# Designing a nanobody against an HPr domain-containing protein

Our target was an HPr domain-containing protein: MEPLPSTMFVKQETVCRRIVVVNMENGLHLVPCSRIAQTASKFECAIQITKDDNTVDAKNIFDLMTLNAVNGASLTIQAKGDGAEQLVAALVNLFDTNFAEE

The starting nanobody, numbered sequentially along its chain, was: QVQLQESGGGLVQAGGSLRLSCAASGSTSLIQIMGWYRQAPGKEREFVAGIFRDGTTYYADSVKGRFTISRDNDTVYLQMNSLKPEDTAVYYCAAIAAISANSPRHQLYWGQGTQVTVSS

Predicted structure:
């Protein structure tokens, strides 16, 4: 088995994935979707949200609205690239606080 | 019912500017957000920019700093500066409107599209 050369470095794409649950009577309506898109747009990395088989770009407010995620829905948040962990953490925090105002 | 009418598309050289307009009519008091998508040949429709009733704005990363969305009553504008050939697409106005004044449920409306062509 040949050892890998120390000078041949291939940058690995960072992928971060978390599952969150919608805990709001009116579901993922305009206000929480707005907060998601605004937060995601602060980062350069790619970010998607999946409900069942429907995957949308989390920076796209209109696509987020099409998820039709009701109270109790499970969503998978996945980001790829530099800053992926920070972006996912920021979105998870929104869900964990039920999109409460500061 | 909401109807959307786009205008302002056309041909422009790279580095140039265009201003798109989208006039909403019908049950416009129920509209909560308006915005723009675009679709280039052979590609899927992609989000460009959106604006909420309260003035909050959102932009795709590819257009930040170059495009500005604004709203005057029931008309939304997209000011497109520093245009690039990759901005060539059909631009569609979109609106999200509540089903009724007291409902959190929404319906999505689309305009007919306006062509933007950026020559190099």
């Amino acid at each position: 088995m040949e050892p890998l050369p120390s000078t041949m470095f291939v940058k690995q794409e960072t992928v971060c994935r978390r599952i969150v649950v919608v805990n709001m009577e009116n579901g993922l309506h305009l206000v929480p979707c707005s907060r998601i898109a605004q937060t995601a747009s602060k980062f350069e990395c790619a970010i998607q949200i999946t409900k069942d088989d429907n995957t949308v770009d989390a920076k796209n407010i209109f696509d987020l609205m099409t998820l039709n995620a009701v109270n109790g829905a499970s969503l998978t948040i996945q980001a790829k690239g530099d800053g992926a962990e920070q972006l996912v953490a920021a979105l998870v925090n929104l869900f964990d606080t039920n999109f409460a105002e500061e | 019912q909401v109807q959307l009418q786009e205008s302002g598309g056309g041909l422009v050289q790279a580095g140039g500017s265009l201003r798109l307009s989208c006039a909403a009519s019908g049950s416009t008091s129920l509209i909560q957000i308006m915005g723009w998508y675009r679709q280039a040949p052979g590609k899927e429709r992609e989000f460009v920019a959106g604006i909420f009733r309260d003035g909050t704005t959102y932009y795709a990363d590819s257009v930040k700093g170059r495009f500005t969305i604004s709203r005057d009553n029931d008309t939304v504008y997209l000011q497109m500066n520093s245009l690039k050939p990759e901005d060539t697409a059909v631009y569609y106005c979109a609106a999200i409107a509540a089903i009724s004044a007291n409902s959190p449920r929404h319906q999505l409306y689309w305009g007919q599209g306006t062509q933007v062509t950026v020559s190099s």

Every structure and outcome here was computed, and none was measured in an assay.

## The CDR3 loop and its neighbours

With Y58F, P104R and H106L included, the binder was predicted to underperform the starting design, our current lead. Its Y58 had rested on target A37 and Q38, P104 on target N26, and H106 on target M65. The variant could not be placed reliably, so its contacts were unknown.

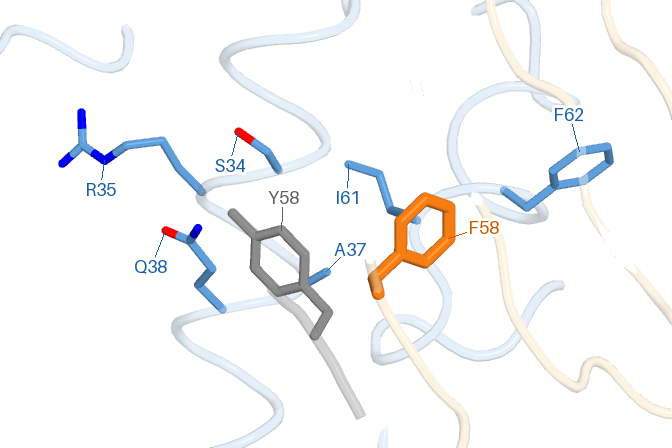
Binder Y58F, old side chain gray and new orange, with target S34, A37, Q38 and I61 in blue. Throughout, dashed lines are the polar contacts of just the one model drawn; the text counts only contacts that most of the models share.

For G35I, A95H and P104S, the computed guess was weaker binding. Binder G35 and A95 had only grazed target F62, while P104 met target N26. Larger side chains at 35 and 95 may have caused crowding, but no dependable structure emerged to check that.

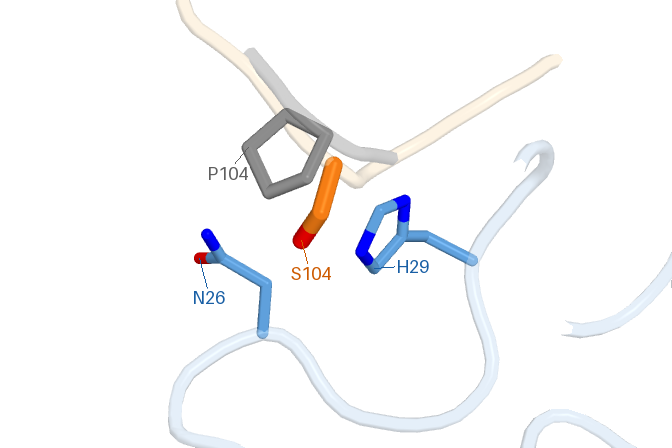
P104S laid onto the earlier pose, beside target N26 and H29.

The next variant carried T56L, P104N and H106I, and the predicted verdict was destabilizing for binding. Binder T56 had no lasting contact, so the CDR3 changes near target N26 and M65 were the likelier suspects, although the new pose was uncertain.

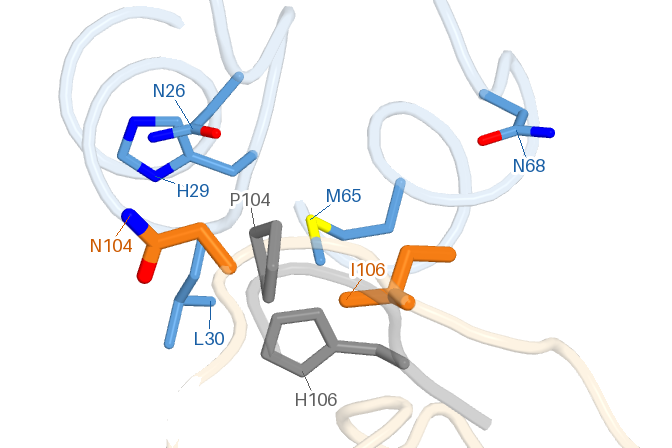
H106I and P104N with target N26, H29, M65 and N68.

Relative to the current lead, I33V, Y58L, R105K and L108P weakened the modelled association. Binder I33 and L108 had both leaned on target F62. Proline restricts the backbone and might have distorted the end of CDR3, but four changes and an unresolved pose left the cause open.

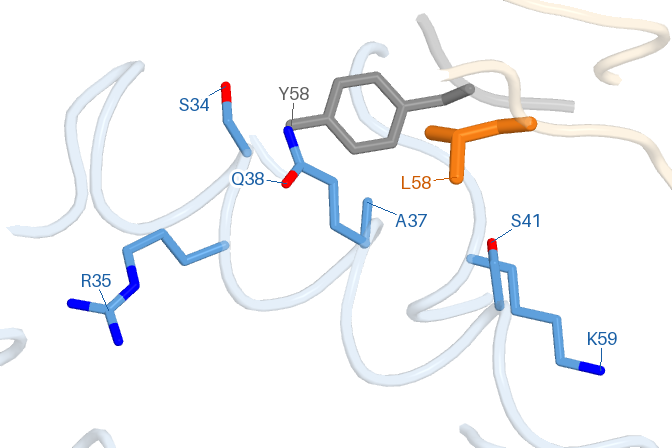
Y58L beside target S34, A37, Q38 and S41.

I96M, P104S, R105Q and H106V came back as a predicted loss. All lay in CDR3, where I96 had touched target F62 and M65, and H106 had also reached that methionine. No trustworthy complex explained the loss, and the starting design remained the current lead.

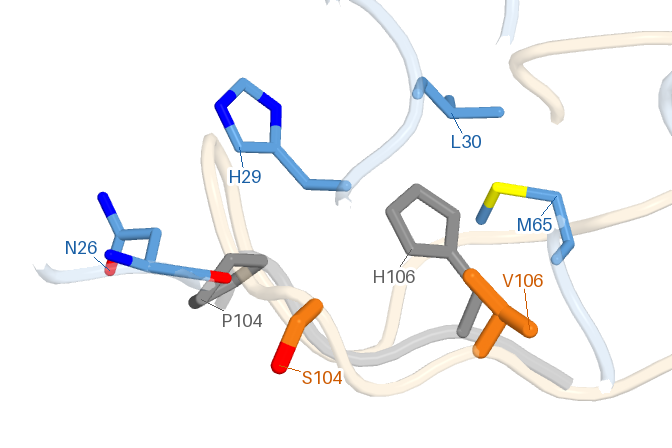
P104S and H106V laid onto the earlier pose, with target N26, H29, L30 and M65.

Q32L and P104R were expected to raise affinity greatly. Binder R104 kept proline's contact with target N26 and added target H29, while binder R105 settled against N26 too. Position 32 gave up target L30 and only brushed target M65. Arginine's reach may have helped, though it had also appeared in the losing first round and was never tested alone. Both changes were carried forward.

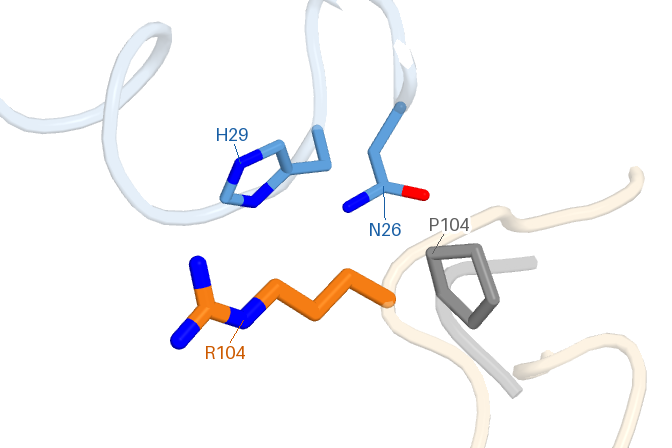
P104R beside target N26 and H29.

## CDR2 and the surface around target I61 and F62

With F52L, I96E, R104Q and R105T in place, the binder was predicted to fall far behind the current lead. Its F52 had touched target I61, and both arginines had met target N26. I96E put a charge where isoleucine had contacted target F62 and M65. Burying a carboxylate against such oily groups is usually costly, but without a reliable pose that remained an inference.

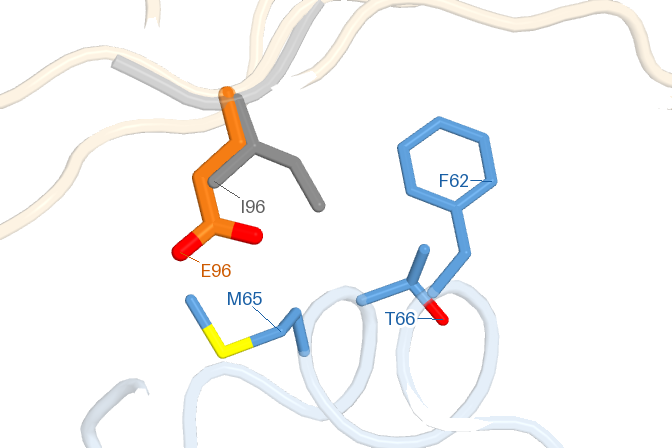
I96E laid onto the earlier pose, with target F62, M65 and T66.

The computed guess for G35M and Y58V was that they weakened binding. Binder M35 reached target F62, and position 58 traded target I61 for that same ring. Despite some gains elsewhere, binder Y37 and I96 came off F62, and binder H106 lost its hydrogen bond to the target M65 backbone. The new contacts may have displaced more useful ones.

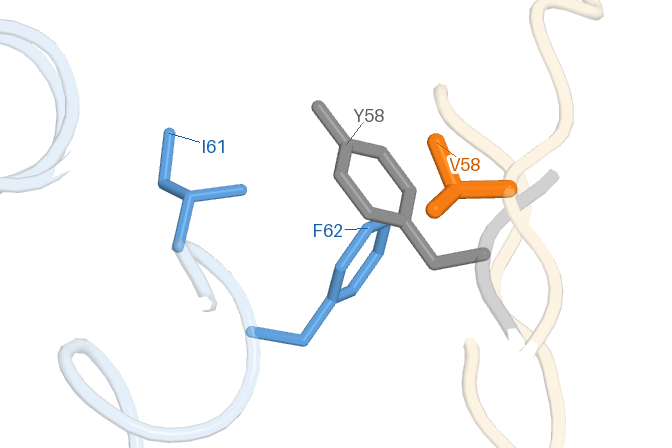
Y58V with target I61 and F62.

For F52L, Y58F and I96V, the predicted verdict was strongly stabilizing for binding. The pose shifted. Binder F58 spread across target S34, A37, Q38 and I61, where tyrosine had been touching only I61. Position 52 moved from target I61 to L30, and binder V96 retained target F62 and M65. Binder I33 gained target L30, I61 and M65, although CDR3 gave up some contacts.

Each change trimmed a side chain, plausibly letting nonpolar surfaces sit more snugly against the target's helices. None could take the credit alone, and all three entered the current lead.

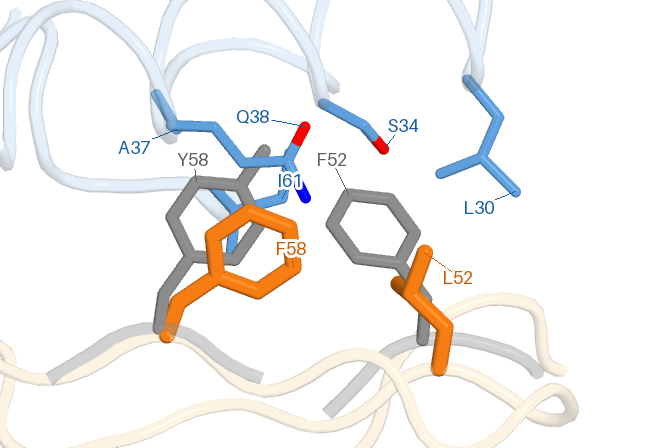
Y58F and F52L, with the old binder laid onto the new pose, beside target L30, S34, A37, Q38 and I61.

## CDR1 and the stretch from target L30 to M65

Relative to the current lead, I33V, R105E and H106L left the predicted association about the same. Binder V33 held target I61 and F62 but let go of L30 and M65, while binder L32 picked up M65. Position 105 lost target N68. Binder L106 stayed against target M65 without the earlier hydrogen bonds to M65 and N68. The contacts did not explain why these losses cost so little, and the changes were not kept.

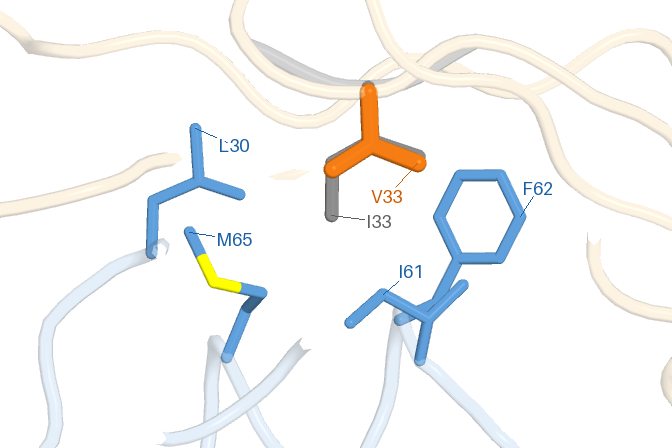
I33V among target L30, I61, F62 and M65.

L32A and L52W came out as a large predicted loss. Binder L32 had scarcely reached target M65, whereas L52 sat against target L30. Tryptophan may have been too bulky there, though the variant's placement was too uncertain to tell.

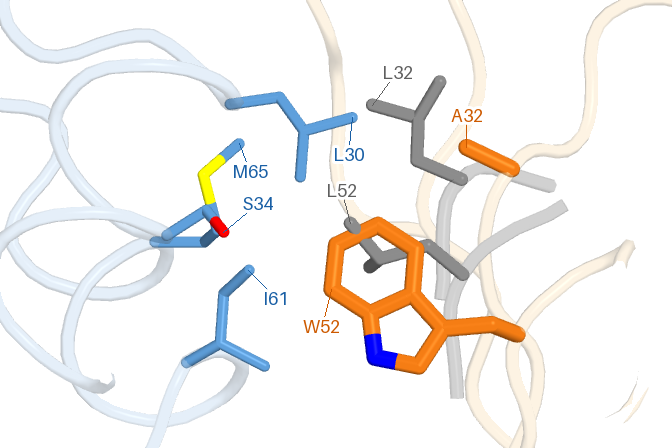
L52W and L32A with target L30, S34, I61 and M65.

M34L, G50I, H106T and L108E were expected to lower affinity sharply. Binder M34 and G50 had skimmed target F62, L108 had pressed against it, and H106 had hydrogen-bonded to target M65 and N68. No clear pose emerged, but added bulk and charge near the aromatic ring were plausible causes.

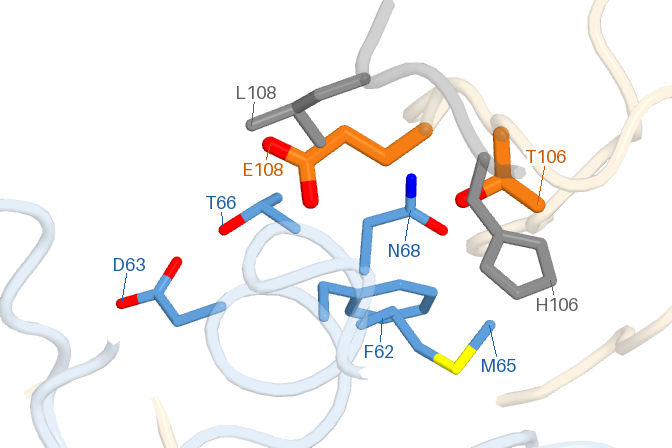
H106T and L108E with target F62, D63, M65, T66 and N68.

## The helix around target A37 and the CDR3 edge

As long as it carried F58H, R104P, R105E and H106I, the binder was predicted to trail the current lead badly. A smaller, polar ring replaced the one spanning target S34, A37, Q38 and I61. The other changes replaced side chains that had met target N26, N68 and M65. With the pose unresolved, these effects could not be separated.

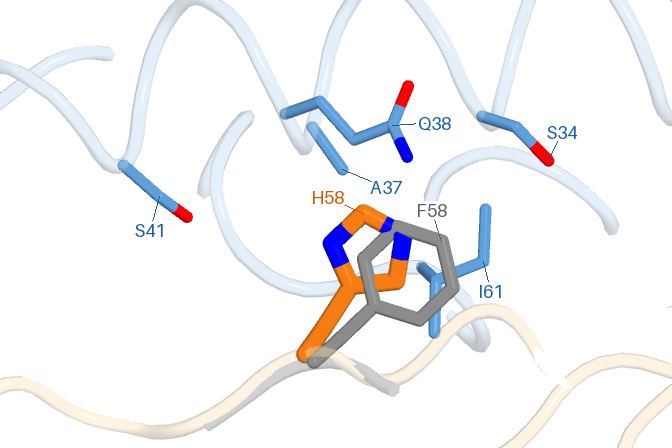
F58H laid onto the earlier pose, beside target S34, A37, Q38 and I61.

For F58N and R104P, the computed guess was much weaker binding. Binder N58 touched target I61 and hydrogen-bonded to its backbone, but abandoned target S34, A37 and Q38. Binder P104 lost arginine's hydrogen bond to target N26 and hardly reached it. One new hydrogen bond apparently could not repay those losses.

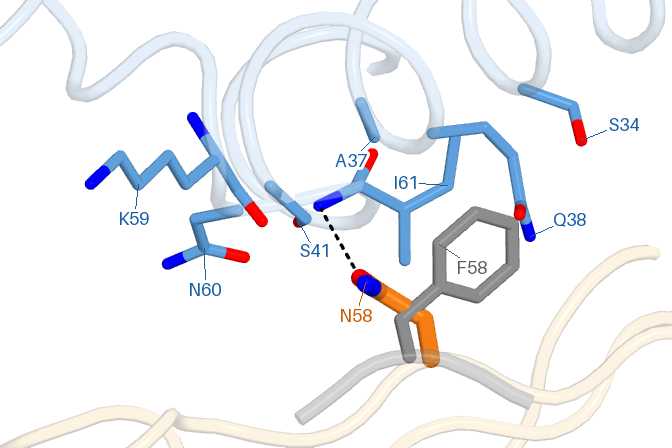
F58N with target S34, A37, Q38, N60 and I61.

## The rim of target F62

The variant with G35R and H106Y was predicted to be strongly destabilizing for binding. A long, charged side chain replaced glycine beside target F62, and a larger ring replaced the histidine bonded to the target M65 backbone. Crowding seemed possible at either site, but there was no credible pose to inspect.

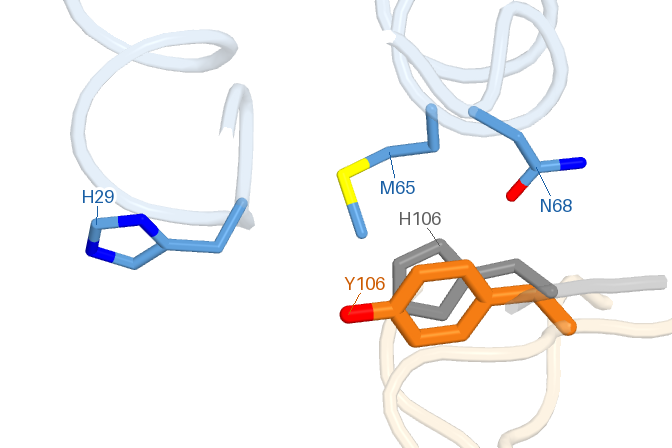
H106Y laid onto the earlier pose, with target H29, M65 and N68.

Relative to the current lead, I33Y, G50M, V96M and L108R greatly weakened the modelled association. All four positions had bordered target F62, and all four grew. They may have overfilled the space around that ring, though the complex could not be modelled with any certainty.

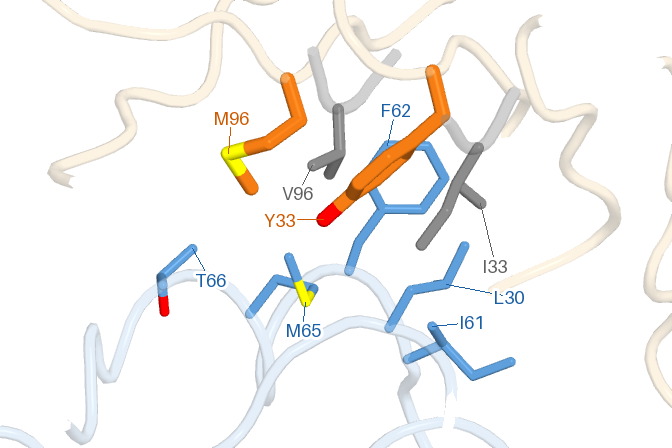
I33Y and V96M with target L30, I61, F62, M65 and T66.

F58Y and L108W registered a large predicted loss. Binder Y58 formed hydrogen bonds with target S34, and binder W108 added target T66 to its contact with F62. Alongside other gains, however, binder L52 lost target L30, binder V96 lost target M65, and binder H106 lost its bond to that methionine's backbone. The bigger side chains seemed to disturb the surrounding fit.

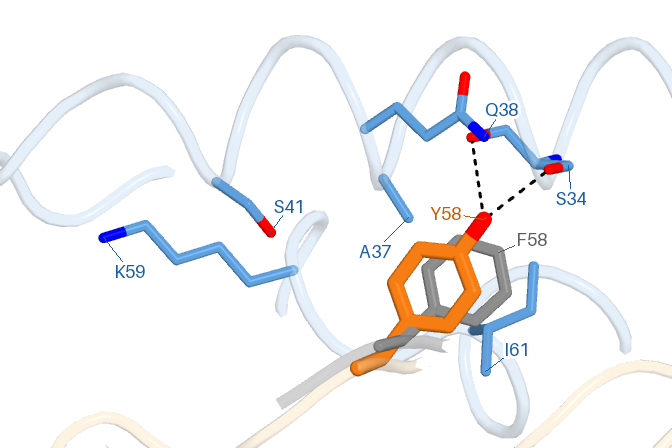
F58Y beside target S34, A37, Q38 and I61.

## The loops beside target M65

L32E, I33V, A98P and H106L were expected to raise affinity over the current lead. Binder E32 lay against target M65, which leucine had only brushed, while V33 narrowed its contacts to target I61 and F62. Binder L106 lost histidine's hydrogen bond to M65 but kept the packing and its own backbone bond to target N68. Binder V96 gained target T66, and binder R104 stopped packing against target N26.

Position 98 made no steady contact before or after, so any benefit from proline may have come from stiffening the loop. I33V and H106L had been neutral alongside R105E, which pointed to L32E, A98P or keeping R105, without isolating any. All four changes were kept.

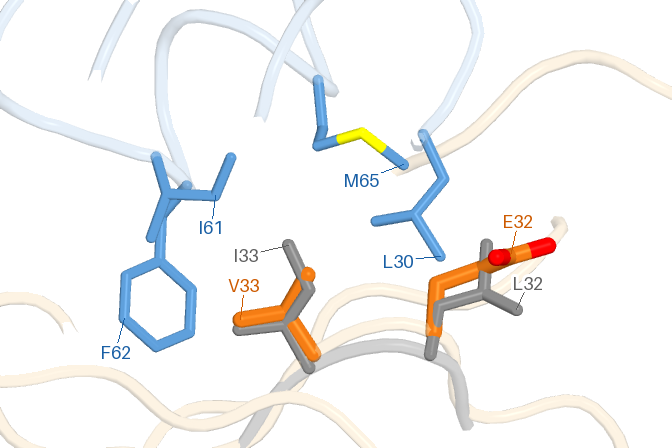
I33V and L32E with target L30, I61, F62 and M65.

## The whole interface

The best design, predicted to bind far better than the start, was: QVQLQESGGGLVQAGGSLRLSCAASGSTSLIEVMGWYRQAPGKEREFVAGILRDGTTFYADSVKGRFTISRDNDTVYLQMNSLKPEDTAVYYCAAVAPISANSRRLQLYWGQGTQVTVSS

It carried Q32E, I33V, F52L, Y58F, I96V, A98P, P104R and H106L.

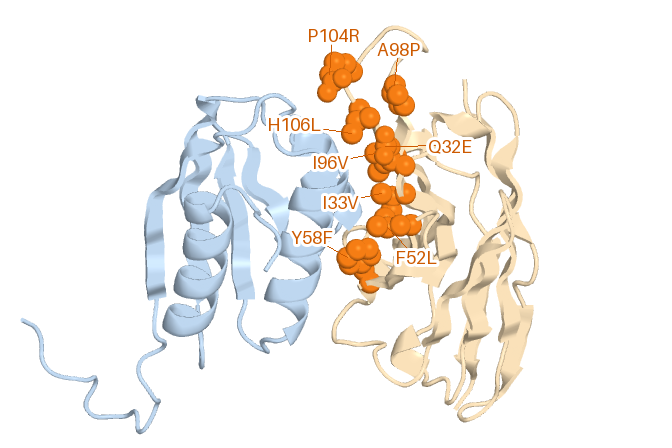
The whole complex, target pale blue and binder pale orange, with side chains that differ from the start as orange spheres.

So what did this target want? The predictions favored a close, largely nonpolar cradle for target F62, made from binder V33, Y37, F47, A94, V96 and L108. They favored phenylalanine at 58 across target S34, A37, Q38 and I61, and leucine at 52 against target L30. Binder E32, V96 and L106 covered target M65, although histidine also served at 106.

Polar contacts came from binder positions that were never varied: Y37 hydrogen-bonded to target N60 and D63, D61 formed a salt bridge with target K59, and K64 bonded to the target S41 backbone. Binder R105 and the backbone at 106 held target N68.

The predictions disfavored combinations that filled in binder G35 or G50, put charge at 96 or 108, placed tryptophan at 52 or 108, or made F58 more polar. Because changes always came in groups, these were tendencies, but they favored modest hydrophobic side chains that fitted together over extra bulk or extra hydrogen bonds.